User: The target is Gt3 from Enterobacterales.

Target sequence: MDTDDIAIPSRFKIQLSYFSKDPDLAVLGSNIDEFIISTSETTGTRKVPSEYNDIKKYALFKCPLNHMTVMFRKKIVQDVGSYIHHHYMEDYNLWLRILASNHKILNVEQSLVYARVNKNTLLRRRGLSYIKSEYKLAKLKKSLKLQKRVSSILTFILRASPRLLPPFILKLIYKINRD

Starting minibinder: ETFVFYFLDDKFFELISKLLIKFAKEFEDDDDDDVEVDIKLDDGKGKLTVNLKEKDKDSGEEKRYKIILEKR

Structure prediction before any mutation:
């Protein structure tokens, strides 16, 4: 039971208004506010890009949606093949397929959900099985023609290698020429 | 351009190196890609070198990349 996540009272109304105003909108998420003990004392915000073009770029490197905030048009999800097994990354896999099909994704520029943070959750890197899931993700992005060759290789290494130094990450981003 | 990645864990290095070799070779096999790949594995030193040559569609300019994975 996912009892640790708490939606704000107006979440449903806000998200439905976006779909009413935009018939092309396929998937809609939001930011989340994180807490440990009480929602009155949040510890941070997990922000995601709000605009479609920014989401397309972000999705090449990180999952562009907070899964617990997502609302979507069922038919569009069905048309791209729905959820497919991808250990640790079923959502991200689906979002990439939706973006590759030129369907619009947005995020509300507001936190619509409070998400409880568990320190043990951060220790769930599974080593080899996680790396195999990263490889499958890299192959997906290639097969969908979403990411250029060198960028694909470097993104795979960066996502799969948690011990890379921060200066390498910054230098890599600068040199790839983010188009 | 040269990118160096250092690894502290032998199992991560081995798996990532193996998967990187497979992934990089898929770009060679794709006839639509203007990418040449050269891969050198030094088993004794825990070092993998991937050389990539990519032709820029817009400028015709040839760009070369060297990616080094090295175990510490």
């Amino acid at each position: 039971m996912d009892t640790d996540d708490i939606a704000i009272p107006s979440r449903f109304k806000i998200q439905l208004s976006y779909f009413s105003k935009d018939p092309d909108l396929a998937v809609l998420g939001s930011n989340i506010d994180e807490f440990i003990i009480s929602t009155s004392e949040t510890t941070g915000t997990r922000k995601v890009p709000s605009e479609y073009n920014d989401i397309k770029k972000y999705a090449l490197f990180k999952c562009p949606l907070n899964h617990m905030t997502v609302m979507f048009r069922k038919k569009i999800v069905q048309d791209v093949g729905s959820y497919i097994h991808h250990h640790y990354m079923e959502d991200y896999n689906l979002w990439l397929r939706i973006l590759a099909s030129n369907h619009k994704i947005l995020n509300v520029e507001q936190s619509l959900v409070y998400a409880r943070v568990n320190k043990n959750t951060l220790l769930r890197r599974r080593g080899l099985s996680y790396i195999k899931s990263e490889y499958k993700l890299a192959k997906l992005k290639k097969s969908l023609k979403l990411q250029k060759r060198v960028s694909s290789i470097l993104t795979f290494i960066l996502r799969a290698s948690p011990r890379l130094l921060p200066p390498f990450i910054l230098k890599l981003i600068y040199k790839i020429n983010r188009d | 351009e040269t990118f160096v990645f250092y690894f502290l864990d032998d199992k991560f290095f081995e798996l990532i190196s193996k998967l990187l070799i497979k992934f990089a070779k898929e770009f060679e096999d794709d006839d639509d890609d203007d990418v040449e790949v050269d891969i050198k594995l030094d088993d004794g030193k825990g070092k993998l070198t991937v050389n990539l040559k990519e032709k820029d569609k817009d400028s015709g300019e040839e760009k070369r990349y060297k990616i080094i994975l090295e175990k510490r």

Reply: All structures and binding effects here are model predictions, and experiments might show otherwise.

User: What does F7N do in the first round?

Reply: Binder Phe7 only grazes target Ser161. The mutation is expected to make little difference, so the starting design stays the reference. Asn7 has no stable contact, and the ring probably contributed little here.

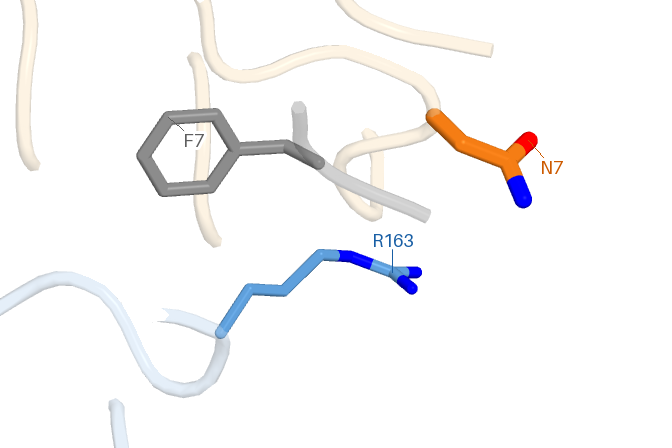
F7N near target Arg163, with the old side chain gray, the new one orange and target residues blue. Each close-up shows one of several predicted models, with close polar atoms joined by dashes; only those that persist from model to model count as bonds in the text.

User: And V35M?

Reply: Val35, on the binder's second strand, rests against target Arg149. Methionine is expected to help, and this design becomes the reference. Met35 keeps that contact, while the binder's helix gains target Lys132 and Tyr135 and its Leu20 leaves target Ile153. A longer, flexible side chain may fit better along the arginine's hydrocarbon stem.

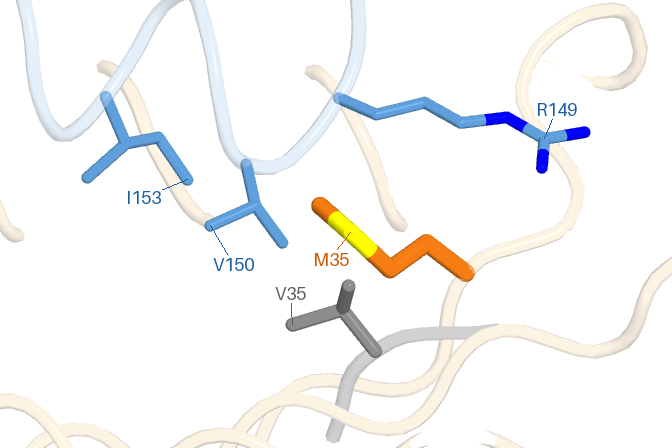
V35M with target Arg149, Val150 and Ile153.

User: What about L8M with D32E?

Reply: Both sit in binder loops: Leu8 touches target Pro166, and Asp32 forms a salt bridge with target Lys145. The pair is expected to help and is carried forward. Met8 has no lasting contact, Glu32 keeps the bridge, and binder Phe3 and Tyr65 pick up target Leu172 and Ile176. That extra hydrophobic packing may explain the gain, though neither mutation can be credited alone.

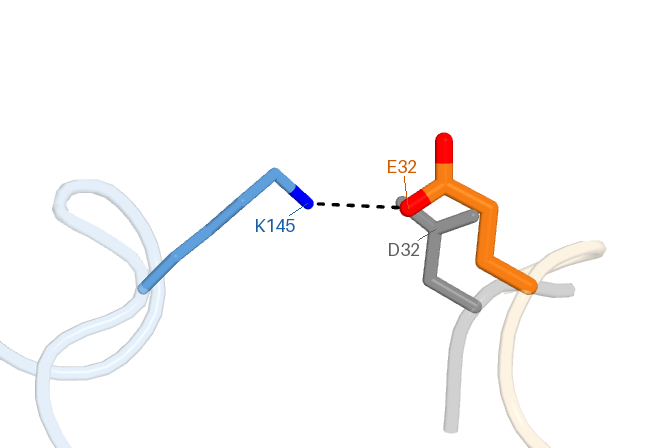
D32E with target Lys145.

User: How do E26D and I67L fare?

Reply: On the binder's helix, Glu26 hydrogen-bonds to target Tyr135 and pairs with Lys139. On its fourth strand, Ile67 lies against target Leu154. These mutations are expected to hurt badly, so the reference stands. No reliable binding arrangement emerges. Aspartate may be too short to reach its partners, or leucine may suit the strand less well.

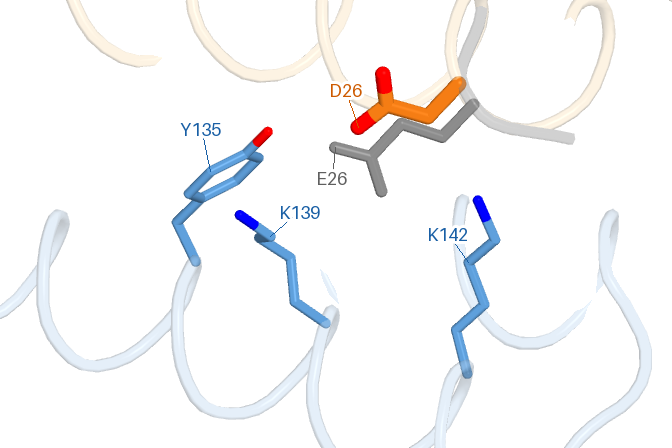
E26D with target Tyr135, Lys139 and Lys142.

User: Suppose we take E54Q and I67W.

Reply: Binder Glu54 makes a salt bridge with target Arg149, and Ile67 again starts on target Leu154. This pair is expected to hurt severely and is dropped. The binder shifts: Gln54 merely brushes target Leu172 and Lys175, while Trp67 adds Leu165, Pro166 and Ile169. Binder Phe3 and Phe5 give up established contacts for new ones. The lost charge, the bulky ring or both may displace the sheet.

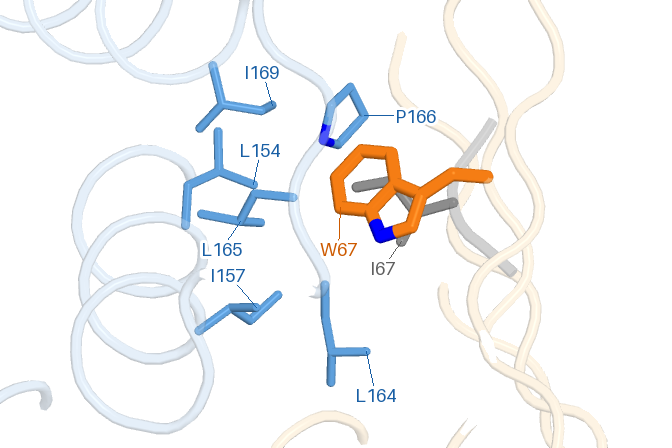
I67W with target Leu154, Ile157, Leu164, Leu165, Pro166 and Ile169.

User: What happens with E1D and L15I?

Reply: Binder Glu1 has no regular partner, while Leu15 in the helix covers target Leu128 and Ile131. Together they are expected to hurt a great deal, leaving the reference unchanged. The binder moves, Asp1 skims target Ile176 and Asn177, and Ile15 keeps only Leu128. Binder Lys11 and Phe12 lose Leu128 too. Isoleucine branches close to the backbone, which may spoil the helix's fit.

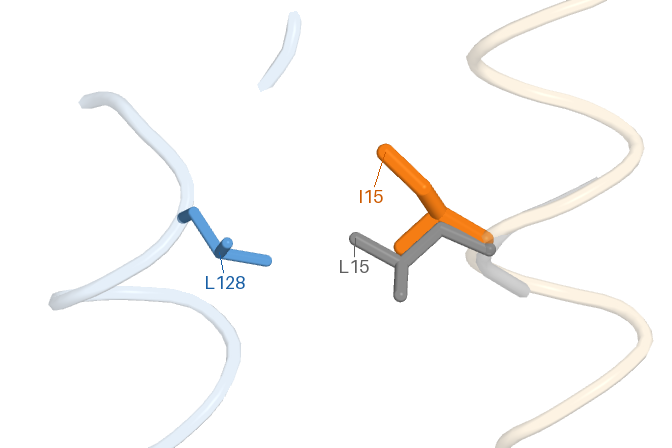
L15I with target Leu128.

User: And F5L combined with E26D?

Reply: Phe5, on the binder's first strand, sits on target Ile157 and Leu158, and Glu26 holds target Tyr135 and Lys139. The combination is expected to hurt heavily and is set aside. The binder finds no dependable placement. E26D has now appeared in two such rounds, which casts suspicion on it, but losing the ring could also matter.

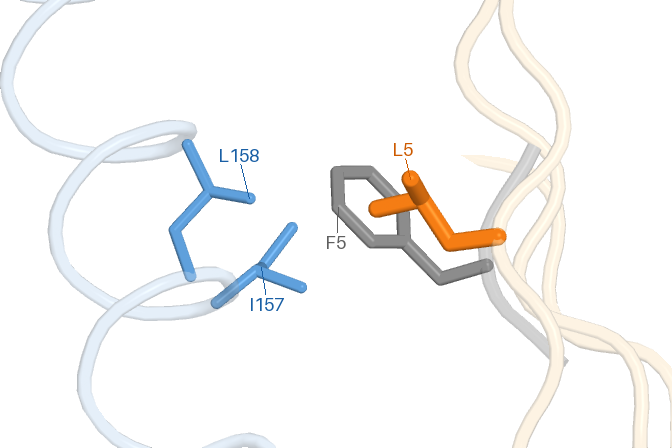
F5L laid onto the reference pose, with target Ile157 and Leu158.

User: What comes of F12E and D34E?

Reply: Binder Phe12 contacts target Leu128, Ile131 and Pro162, while Asp34 just reaches target Arg149. The mutations are expected to help, giving a new reference. Glu12 retains only Ile131, and Glu34 still grazes Arg149. Binder Phe27 and Met35 gain target Ser152 and Val150, though Glu26 loses its hydrogen bond. Added negative charge may suit this lysine- and arginine-rich surface, but no new salt bridge confirms that.

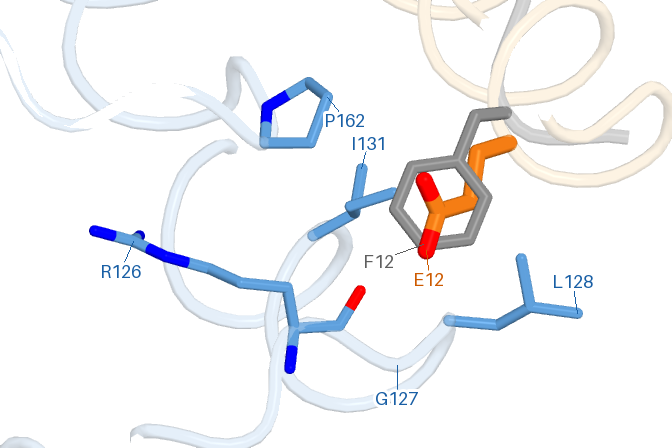
F12E with target Arg126, Gly127, Leu128, Ile131 and Pro162.

User: How about Y6L with E26R?

Reply: Binder Tyr6 lightly touches target Pro162, and Glu26 pairs with target Lys139. These are expected to hurt sharply, so neither is kept. The complex cannot be modelled with confidence. Arginine would put a positive charge beside the lysine, a plausible cause, although Tyr6 may also support the binder's fold.

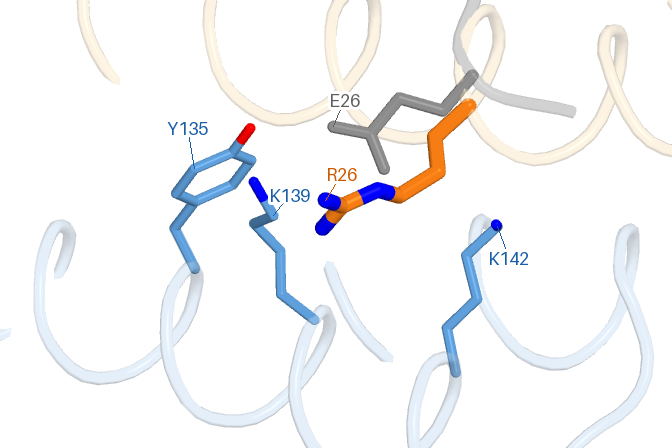
E26R laid onto the reference pose, with target Tyr135, Lys139 and Lys142.

User: And Y6N with L20W?

Reply: Tyr6 has that same faint contact, and Leu20 in the binder's helix leans on target Ile157. This pair is expected to hurt greatly, and the reference holds. No trustworthy arrangement appears. Tryptophan may be too large for the space, or replacing Tyr6 may be the problem common to this round and the previous one.

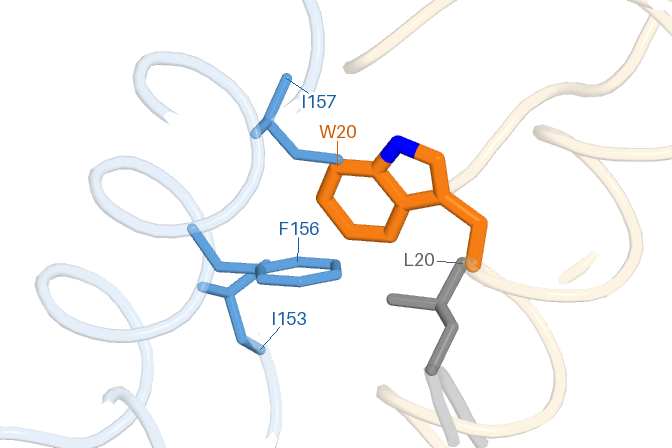
L20W with target Ile153, Phe156 and Ile157.

User: What do F5I and L20A do?

Reply: Binder Phe5 and Leu20 both touch target Ile157, with Phe5 also on Leu158. The mutations are expected to hurt and are not adopted. Ala20 still meets Ile157, but Ile5 trades both partners for target Ser161. Despite some new contacts elsewhere, binder Phe3 and Phe27 lose target Leu154 and Ile153, respectively. Two smaller side chains probably underfill this hydrophobic patch.

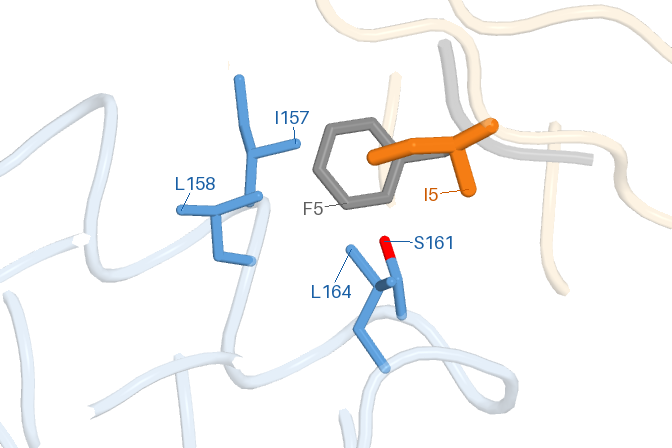
F5I with target Ile157, Leu158, Ser161 and Leu164.

User: What about F23W and E54D?

Reply: Binder Phe23 nests among target Tyr135, Ala138, Lys139, Lys142, Ser152 and Ile153, and Glu54 now lies against target Val150. The pair is expected to hurt substantially, so the reference remains. Trp23 swaps Lys142 for Phe156, Asp54 hardly reaches Val150, and the binder shifts, pulling its Leu19 off target Phe156. The larger ring may crowd the pocket, and the shorter acid may weaken the neighbouring contact.

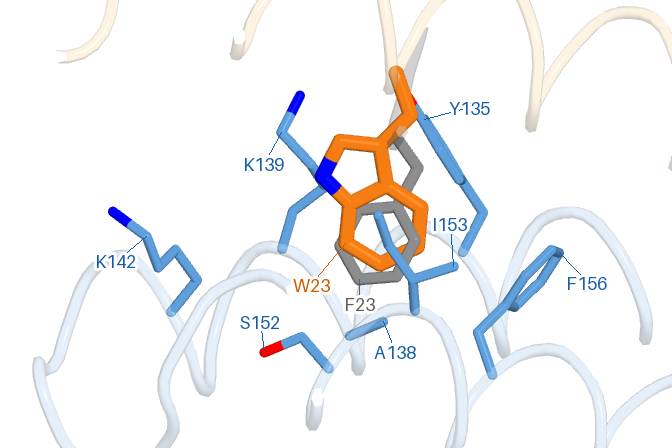
F23W with target Tyr135, Ala138, Lys139, Lys142, Ser152, Ile153 and Phe156.

User: And E1S with F27L?

Reply: Binder Glu1 has no consistent contact, while Phe27 touches target Lys142, Arg149, Ser152 and Ile153. This combination is expected to help and becomes the reference. Ser1 stays free, Leu27 keeps all but Ser152, and binder Phe23 loses target Lys142. Leucine seems sufficient here, but the contacts do not explain the gain.

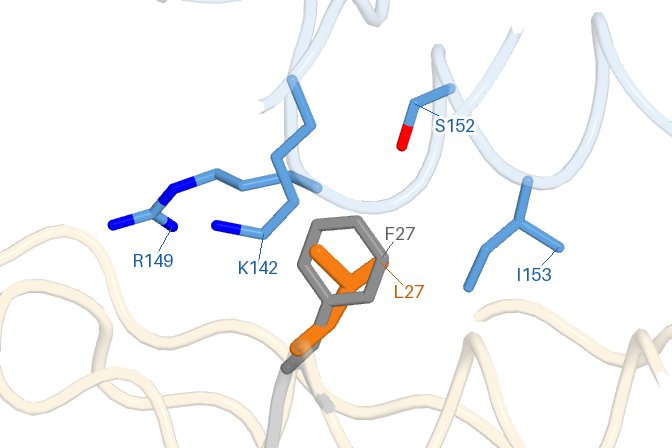
F27L with target Lys142, Arg149, Ser152 and Ile153.

User: What does I16T do?

Reply: Ile16 in the binder's helix presses on target Ile131 and Ala160. Threonine is expected to help, and it is kept. Thr16 only brushes those two, plus Phe156 and Ile157. Binder Leu20 moves from target Ile157 to Phe156, and binder Lys22 and Met35 gain target Tyr135 and Ile153, while Leu27 releases target Arg149. The smaller side chain may let the helix settle more comfortably.

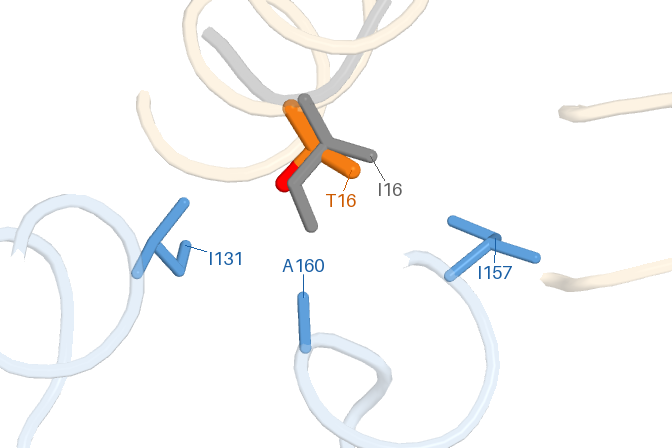
I16T with target Ile131, Ile157 and Ala160.

User: And L19M with L52F?

Reply: Binder Leu19 lies on target Tyr135 and Phe156, and Leu52, on the third strand, on target Val150 and Ile153. The pair is expected to hurt considerably and is discarded. Both keep their partners, and Met19 adds target Lys132, but binder Leu20 and Lys22 lose target Phe156 and Tyr135. Altered side-chain shapes may disturb neighbouring packing, though the contacts hardly account for so large an effect.

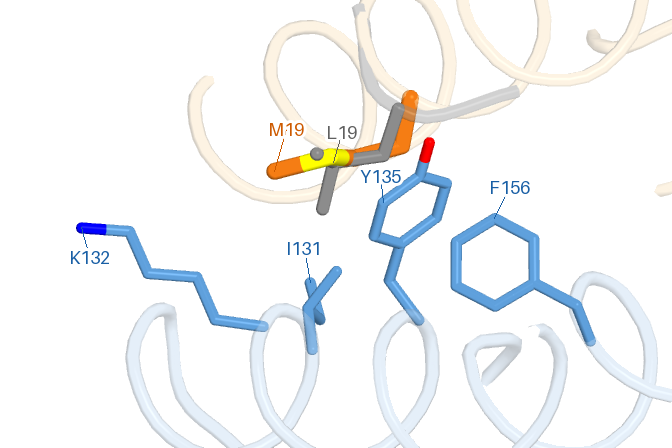
L19M with target Ile131, Lys132, Tyr135 and Phe156.

User: Which design comes out best?

Reply: The reference from the I16T round, carrying E1S, L8M, F12E, I16T, F27L, D32E, D34E and V35M. It is predicted to bind far better than the start, with a confidently modelled interface.

Final sequence: STFVFYFMDDKEFELTSKLLIKFAKELEDDDEDEMEVDIKLDDGKGKLTVNLKEKDKDSGEEKRYKIILEKR

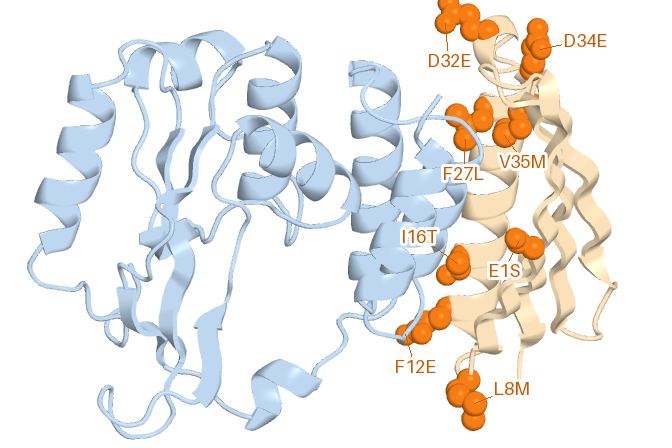
The final complex, with the target pale blue, the binder pale orange and side chains that differ from the start as orange spheres.

User: What does this target want from a binder?

Reply: The predictions favor well-fitted hydrophobic side chains along two target helices. On the binder's helix, Leu15 covers target Leu128 and Ile131, Leu19 and Leu20 meet Phe156, and Phe23 fills the pocket between Tyr135 and Ile153. On the binder's sheet, Phe3, Phe5, Met35, Leu52 and Ile67 cover the target's Val150, Ile153, Leu154, Ile157 and Leu158.

At the edges, they favor glutamates at binder positions 26 and 54, facing target Lys139 and Arg149. Methionine at 35 and the smaller threonine at 16 are each expected to help on their own, and positions 12 and 27 need no aromatic ring.

They argue against larger rings at binder positions 20, 23, 52 and 67, against replacing Phe5, Tyr6, Leu15 or Leu19, and against shortening those two glutamates or changing their charge. All these warnings come from paired mutations, so the blame for any single one is uncertain.